Designing a minibinder against an MmcQ/YjbR family protein

The target is an MmcQ/YjbR family DNA-binding protein from Fructilactobacillus lindneri. Its site is a mostly helical surface, where a patch of leucines lies among lysines and acidic side chains.

Target sequence: MITKKEVLDYVNDAYDTKPAYIFKKFPDYCVLKHTSNGKWYGIIMNVPEVKLGINGTAENYVIDLKVQKELVGLLQSKKGIFPAYHMNKEHWISVDLDIYENFKELKGLIDESYDLTS

Starting sequence of the 88-residue minibinder: QSAADLIIHFYFFVLDLRRAVREGEPESVQDELIAKALKAFGGASSEQRRLMLRVLRRIVHNNRKDPRVAEILQDLLEEMEEMDRERQ

Folding the sequences together gives this model.
């Protein structure tokens, strides 16, 4: 289990990113943006499991990340990686923070999303 | 290993290598990750190798402004390109 706090601490340390809470209807949703140009490289959301195709009534934190288009389908073979919930499914994936266990791998995916949106 | 598993393992070995370089981890750690990436590439089909090369070329390009990362990843890419030519 990876926490929203752990992700926010990482992006603050790595990229000086402060979360932007811009969704009035969803006060817990936050956007991770480049400080230099404001482009989005991540979105953390609290999402009902049913919207991810998971049996259950709980809400899970997910992070949407941009990936290389050729890897979108392949990465979804990993447990806890789903088609993007909010963002464009051709270029983004959702990583379920309650399911995905390897924070080192997640950091790598965050770094890739940052690089691809530069 | 399945086709997806091999590409995914390769991909995360490359991402781990980039992090190891950025964090200044020992050369032995970096060399182990390089060896693992090359082993995954060496076991790949022609179609898988084309995808792995495309993915790595994008990563190399996107890291071109960090000379340490760019040099290590470019060296990996060149080794992979040589291996792929030998199988042609």

All structures and binding effects described here are predicted by computation rather than measured in a laboratory.

In the starting model, the binder's helix 1 lays Ile7, Ile8, Tyr11 and Phe12 across target Leu71, Leu74, Leu75 and Leu109. Further along, binder Arg18, Arg19 and Arg22 meet an acidic cluster of target Asp111, Glu112 and Asp115, while helix 3 runs past target Gln68, Glu70 and Leu116. Each variant is made from, and compared with, the best design so far, called the incumbent.

Binding to the target is first examined for the F12M, R18H, R58Y variant, and the predicted result is a large loss relative to the incumbent. Binder Met12 lacks the ring's contact with target Leu75, while Tyr58 keeps the old packing partners. Binder Arg18 formed salt bridges with target Glu112 and Asp115, but the shorter, mostly neutral histidine only grazes Asp115. Both poorer packing and lost charge pairing probably contribute.

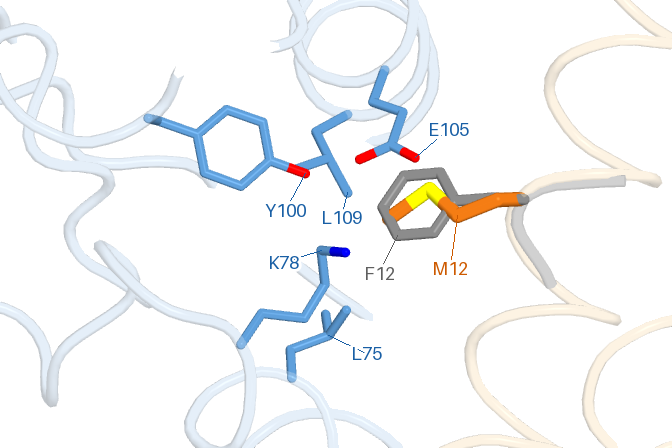
F12M near target Leu75, Lys78 and Leu109, with the old side chain gray, the new one orange and target residues blue. The close-ups each come from a single predicted structure, whose polar contacts are dashed; the discussion ignores those that don't recur across predictions.

Here Y11F, R19Q and V60T are examined, and predicted binding is diminished by them. Binder Phe11 covers the same leucines as the tyrosine, and position 60 has no lasting target contact in either form. Binder Gln19, however, gives up arginine's salt bridge to target Asp111 and its hydrogen bond to the target Lys107 backbone, which makes it the most visible suspect.

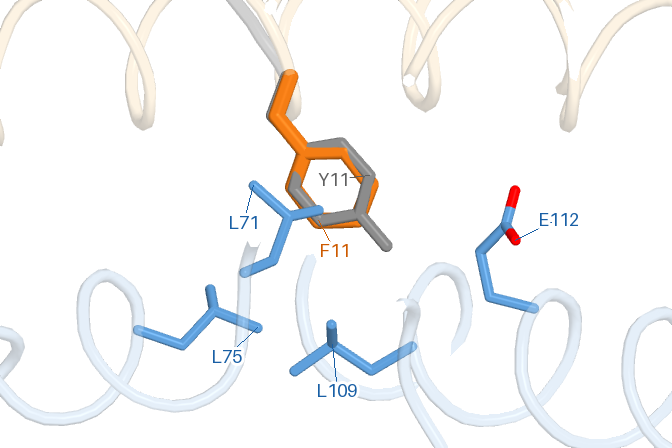
Y11F beside target Leu71, Leu75, Leu109 and Glu112.

Computationally, the binder carrying D16E, R18S and V55L binds very unfavorably compared with the incumbent. The longer binder Glu16 gains a salt bridge to target Lys104, and binder Leu55 keeps its packing but loses a backbone hydrogen bond with target Gln68. Binder Ser18, short and uncharged, retains none of arginine's contacts with the acidic cluster, a loss that plausibly outweighs the new bridge.

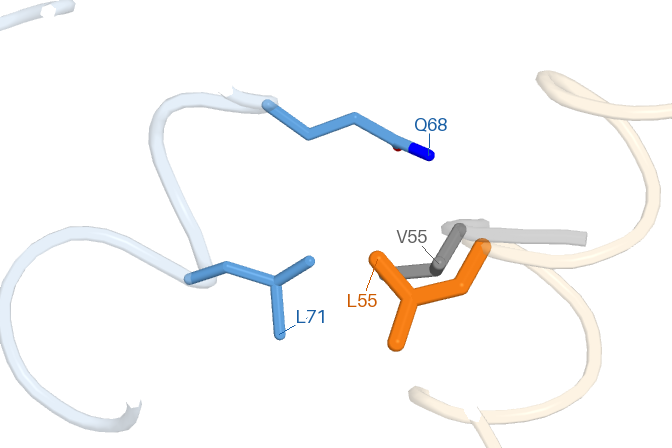
V55L beside target Gln68 and Leu71.

With Y11K, F12M and D16E included, the binder is expected to underperform the incumbent by a wide margin. It cannot be placed reliably on the target, so its new contacts are unknown. Binder Tyr11 and Phe12 previously covered the leucine patch, where a lysine would probably pay heavily to shed its surrounding water.

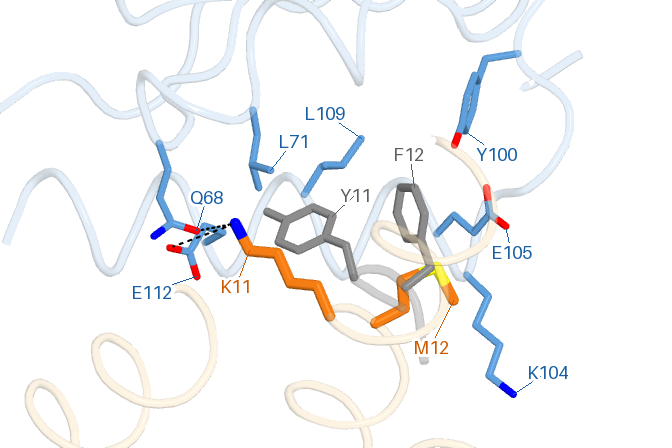
F12M and Y11K with target Leu71, Glu105, Leu109 and Glu112.

The N62V, N63T, A70H variant is predicted to bind the target more tightly than the incumbent. Binder Val62 rests against target Asp115, which asparagine only brushed, while binder Thr63 loses a hydrogen bond to that aspartate. Binder His70, on helix 4, makes no lasting contact. Elsewhere, binder Arg18 gains packing against target Asp111, but binder Ile8 and Leu15 lose some of theirs. These mixed changes do not clearly explain the gain; replacing asparagines, which are poor helix formers, may steady helix 3. All three mutations are carried forward.

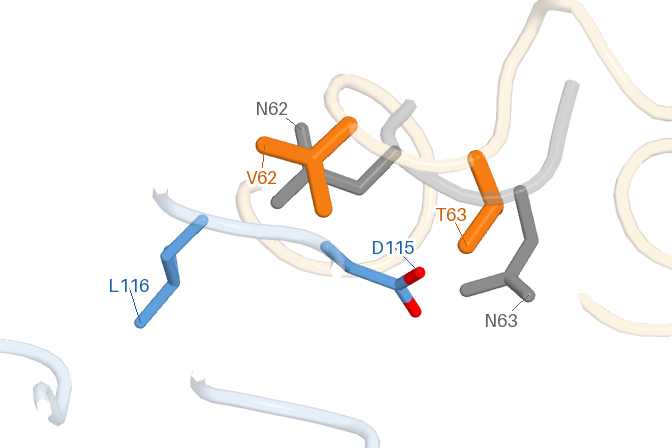
N62V and N63T beside target Asp115 and Leu116.

Predicted affinity for the I7W, F12K, V62K variant goes down sharply, and no dependable model of the complex emerges. In the incumbent, binder Phe12 lies against target Leu75 and Leu109, flanked by Lys78 and Glu105. A lysine there would bring charge onto the leucines, although the bulk of binder Trp7 near target Leu74 could also interfere.

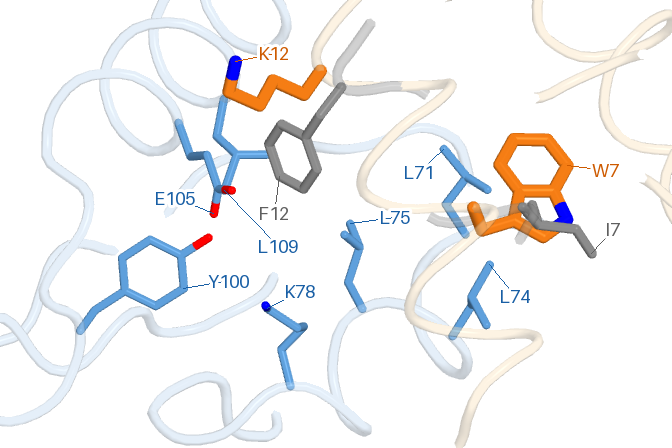
F12K and I7W with target Leu74, Leu75, Lys78 and Leu109.

For the D5E, Y11F, R19Q variant, the computed result is a large loss of binding relative to the incumbent. Binder Phe11 adds contact with target Leu109, and position 5 stays off the interface. Binder Gln19 loses everything arginine held, including hydrogen bonds to target Tyr10 and the Lys107 backbone and the salt bridge to Asp111. The added packing apparently cannot compensate.

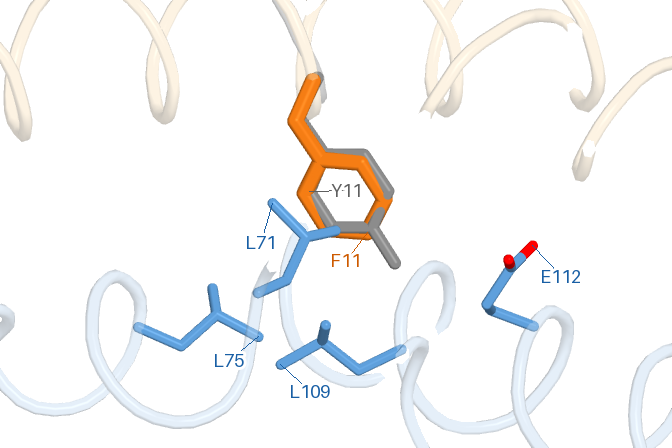
Y11F among target Leu71, Leu75 and Leu109.

Next Y11F, R19Q and R49V are examined, and modelled binding is diminished. Binder Phe11 again reaches target Leu109, while binder Gln19 only skims target Asp111. The drop is smaller than in the preceding variant, which carries D5E instead of R49V. Neither of those binder positions holds the target, so their contacts do not explain the difference.

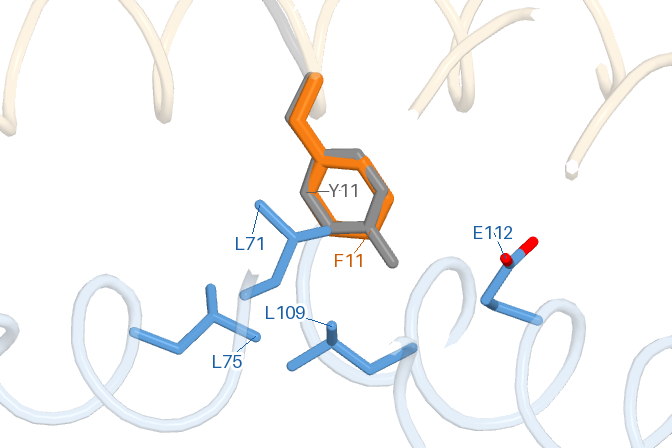
Y11F with target Leu71, Leu75, Leu109 and Glu112.

Computationally, the binder carrying A3P, R18K and R54K binds favorably compared with the incumbent. Binder Lys18 gives up a hydrogen bond to the target Gly108 backbone but, unlike histidine or serine, preserves the salt bridges to target Glu112 and Asp115. Binder Lys54 packs against target Glu70 and forms a salt bridge with it, where arginine made only glancing contact. Binder Pro3 stays clear of the target, and binder Arg19 exchanges its earlier hydrogen bonds for one to the target Lys104 backbone. The new charge pair is a plausible source of the gain, though no variant isolates it. All three mutations join the incumbent.

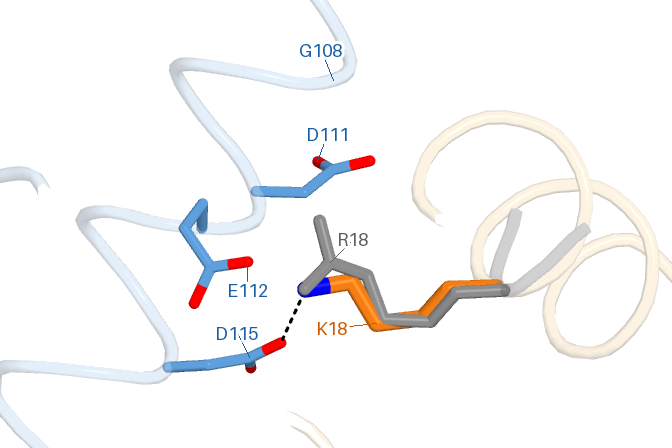
R18K beside target Gly108, Asp111, Glu112 and Asp115.

As long as A4L, I8A and L15K are included together, the binder is expected to fall far short of the incumbent. Its position on the target becomes uncertain. Binder Leu15 had fitted against target Gly108, Leu109 and Glu112, and because glycine lets helices approach closely, a lysine there may be awkwardly buried. Binder Ala8 also removes most of the side chain that met target Lys78.

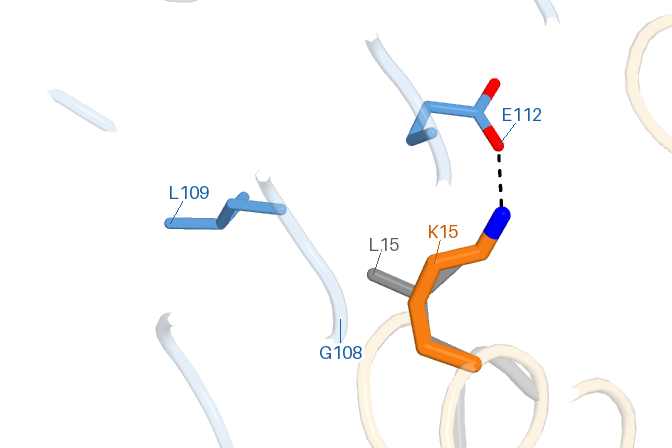
L15K beside target Gly108, Leu109 and Glu112.

The I8V, Y11F, R19Q variant is predicted to bind less tightly than the incumbent. Binder Val8 adds target Leu74 to its contacts, and binder Phe11 adds target Leu109. Binder Gln19 removes a positive charge close to target Lys104, but also loses the hydrogen bond to that residue's backbone and firm contact with target Lys107. Arginine's reach may matter even without a salt bridge.

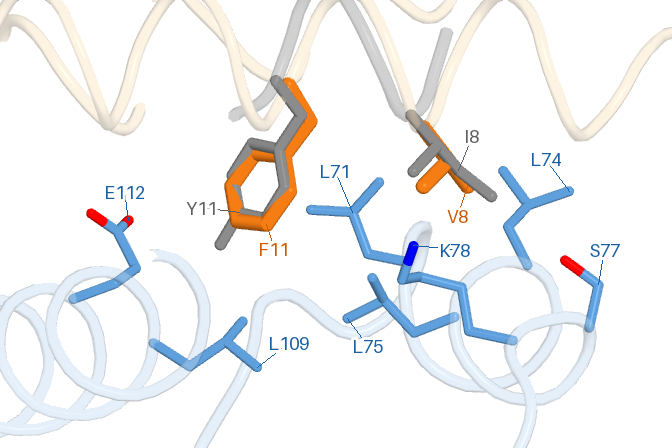
Y11F and I8V with target Leu71, Leu74, Leu75, Lys78 and Leu109.

Predicted affinity for the A4L, L15V, I59F variant falls steeply. Binder Leu4 and Phe59 settle against target Leu74 and Glu112 respectively, improving on faint contacts. However, binder Val15 no longer reaches target Leu109, and binder Ile7 leaves target Leu74. Valine is shorter than leucine and less suited to a helix, so the central fit may suffer, though the contacts hardly explain so large a drop.

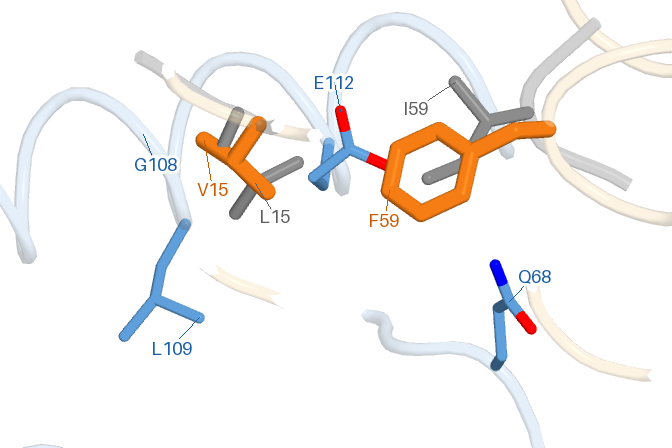
L15V and I59F with target Gln68, Gly108, Leu109 and Glu112.

Binding is examined for the F12N, R19E, V62K variant, and the prediction is a large loss, with no trustworthy bound arrangement. Binder Asn12 offers a small polar group where a ring covered leucines, and binder Glu19 reverses a charge near the acidic cluster. Either could be damaging, as could replacing binder Val62 against target Asp115.

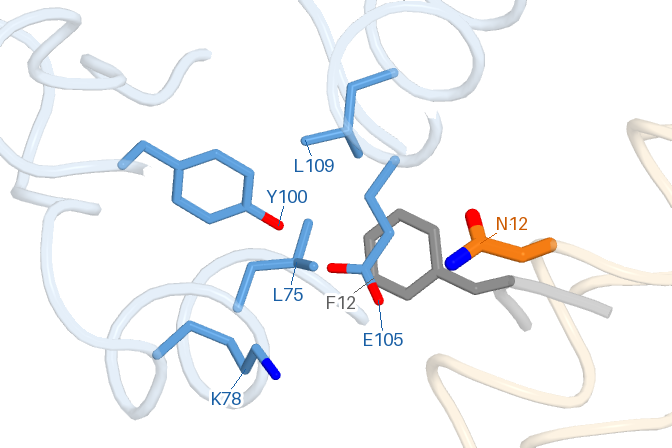
F12N beside target Leu75, Lys78, Glu105 and Leu109.

Here I8L, F12L and V62A are examined, and they diminish computed binding. Binder Leu8 gains target Leu74 and Leu75, and binder Ala62 still meets target Asp115. Binder Leu12 keeps the flanking target Lys78 and Glu105 but loses Leu75 and Leu109. This suggests that position 12 needs the ring's size and shape as well as its hydrophobicity.

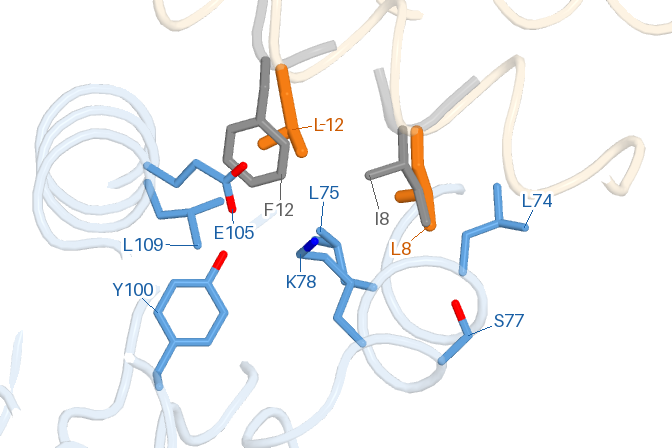
F12L and I8L with target Leu74, Leu75, Lys78 and Leu109.

Computationally, the binder carrying Y11F, K18R and S46D binds unfavorably compared with the incumbent. Binder Phe11 extends its packing to target Leu109 and Glu112. Binder Arg18 keeps the salt bridges and regains the hydrogen bond to target Gly108, while binder Asp46 stays off the interface. The contacts do not explain the loss, but since binder Arg19 is intact here, R19Q may not be solely responsible for the earlier losses involving Y11F.

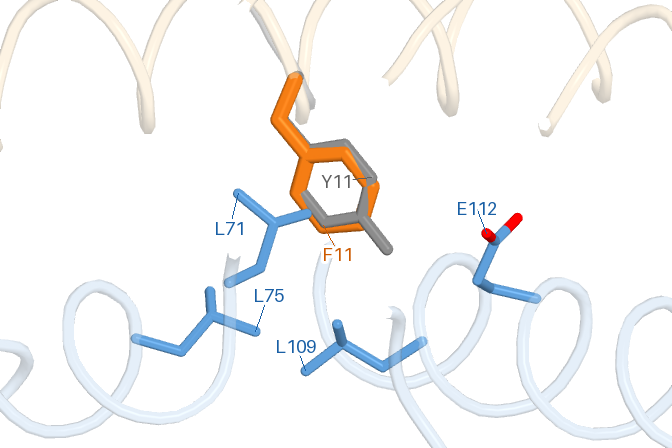
Y11F near target Leu71, Leu75, Leu109 and Glu112.

With R22Y, I59Q and V62N included, the binder is expected to trail the incumbent badly. Binder Gln59 gains hydrogen bonds to target Gln68 and Glu112. Yet target Asp115 loses its salt bridges to binder positions 22 and 18, along with the packing of binder Val62, and binder Lys54 no longer pairs with target Glu70, which binder Arg58 takes over. The new hydrogen bonds seem a poor exchange for the network around the aspartate.

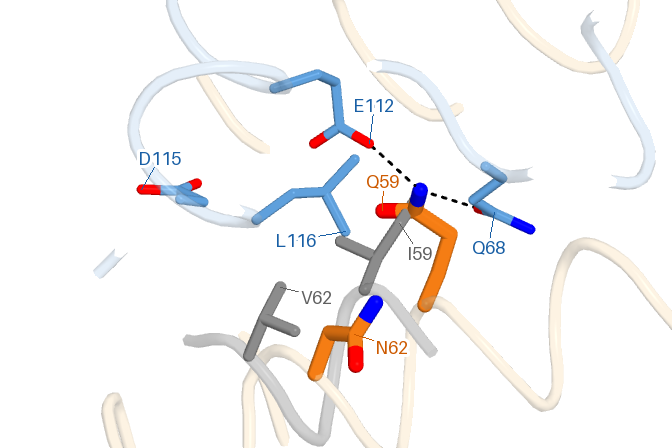
I59Q and V62N with target Gln68, Glu112, Asp115 and Leu116.

The F12R, R22N, R58F variant is predicted to bind far less tightly than the incumbent. Its placement is too uncertain to assign contacts. Judging from the old ones, binder Arg12 would put charge against the leucine patch beside target Lys78, and binder Asn22 would forfeit the salt bridge to target Asp115. The effect of binder Phe58 near target Gln68 and Leu116 cannot be separated from these.

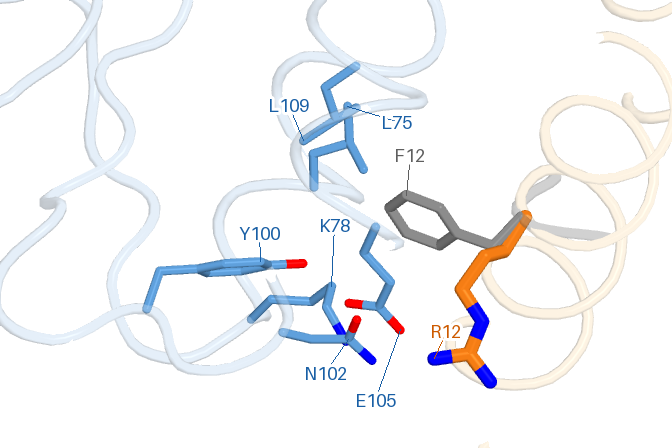
F12R, with the variant laid onto the earlier design's pose, near target Leu75, Lys78, Glu105 and Leu109.

The best design overall carries A3P, R18K, R54K, N62V, N63T and A70H. It is predicted to bind better than the starting design, and its interface is modelled with confidence.

Final sequence: QSPADLIIHFYFFVLDLKRAVREGEPESVQDELIAKALKAFGGASSEQRRLMLKVLRRIVHVTRKDPRVHEILQDLLEEMEEMDRERQ

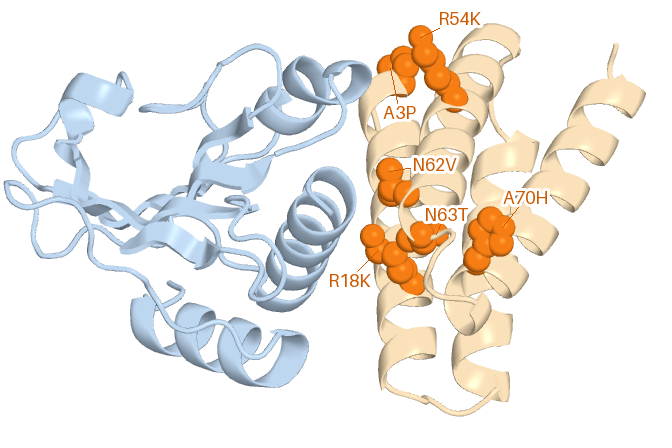
The whole final complex, with the target pale blue, the binder pale orange and side chains that differ from the start as orange spheres.

Because mutations always come in groups, the lessons for single positions are inferences. The predictions favor a hydrophobic face on binder helix 1, with Ile7 and Ile8 at the edge of the target's leucine patch and Tyr11, Phe12 and Leu15 across it. Every variant replacing one of the last three loses ground, and those placing a charge there lose heavily.

Beside that face, the predictions favor long, positive side chains: binder Lys18 or Arg18 for target Glu112 and Asp115, binder Arg22 for target Asp115, and binder Arg19 reaching the target backbone around Lys104 and Lys107. On helix 3, the favored combination sets binder Lys54 against target Glu70 and binder Val62 against target Asp115, with binder Val55 and Arg58 retained around target Gln68. The changes to avoid are shrinking or charging the hydrophobic center and neutralizing the side chains that face the acidic cluster, even when new contacts appear elsewhere.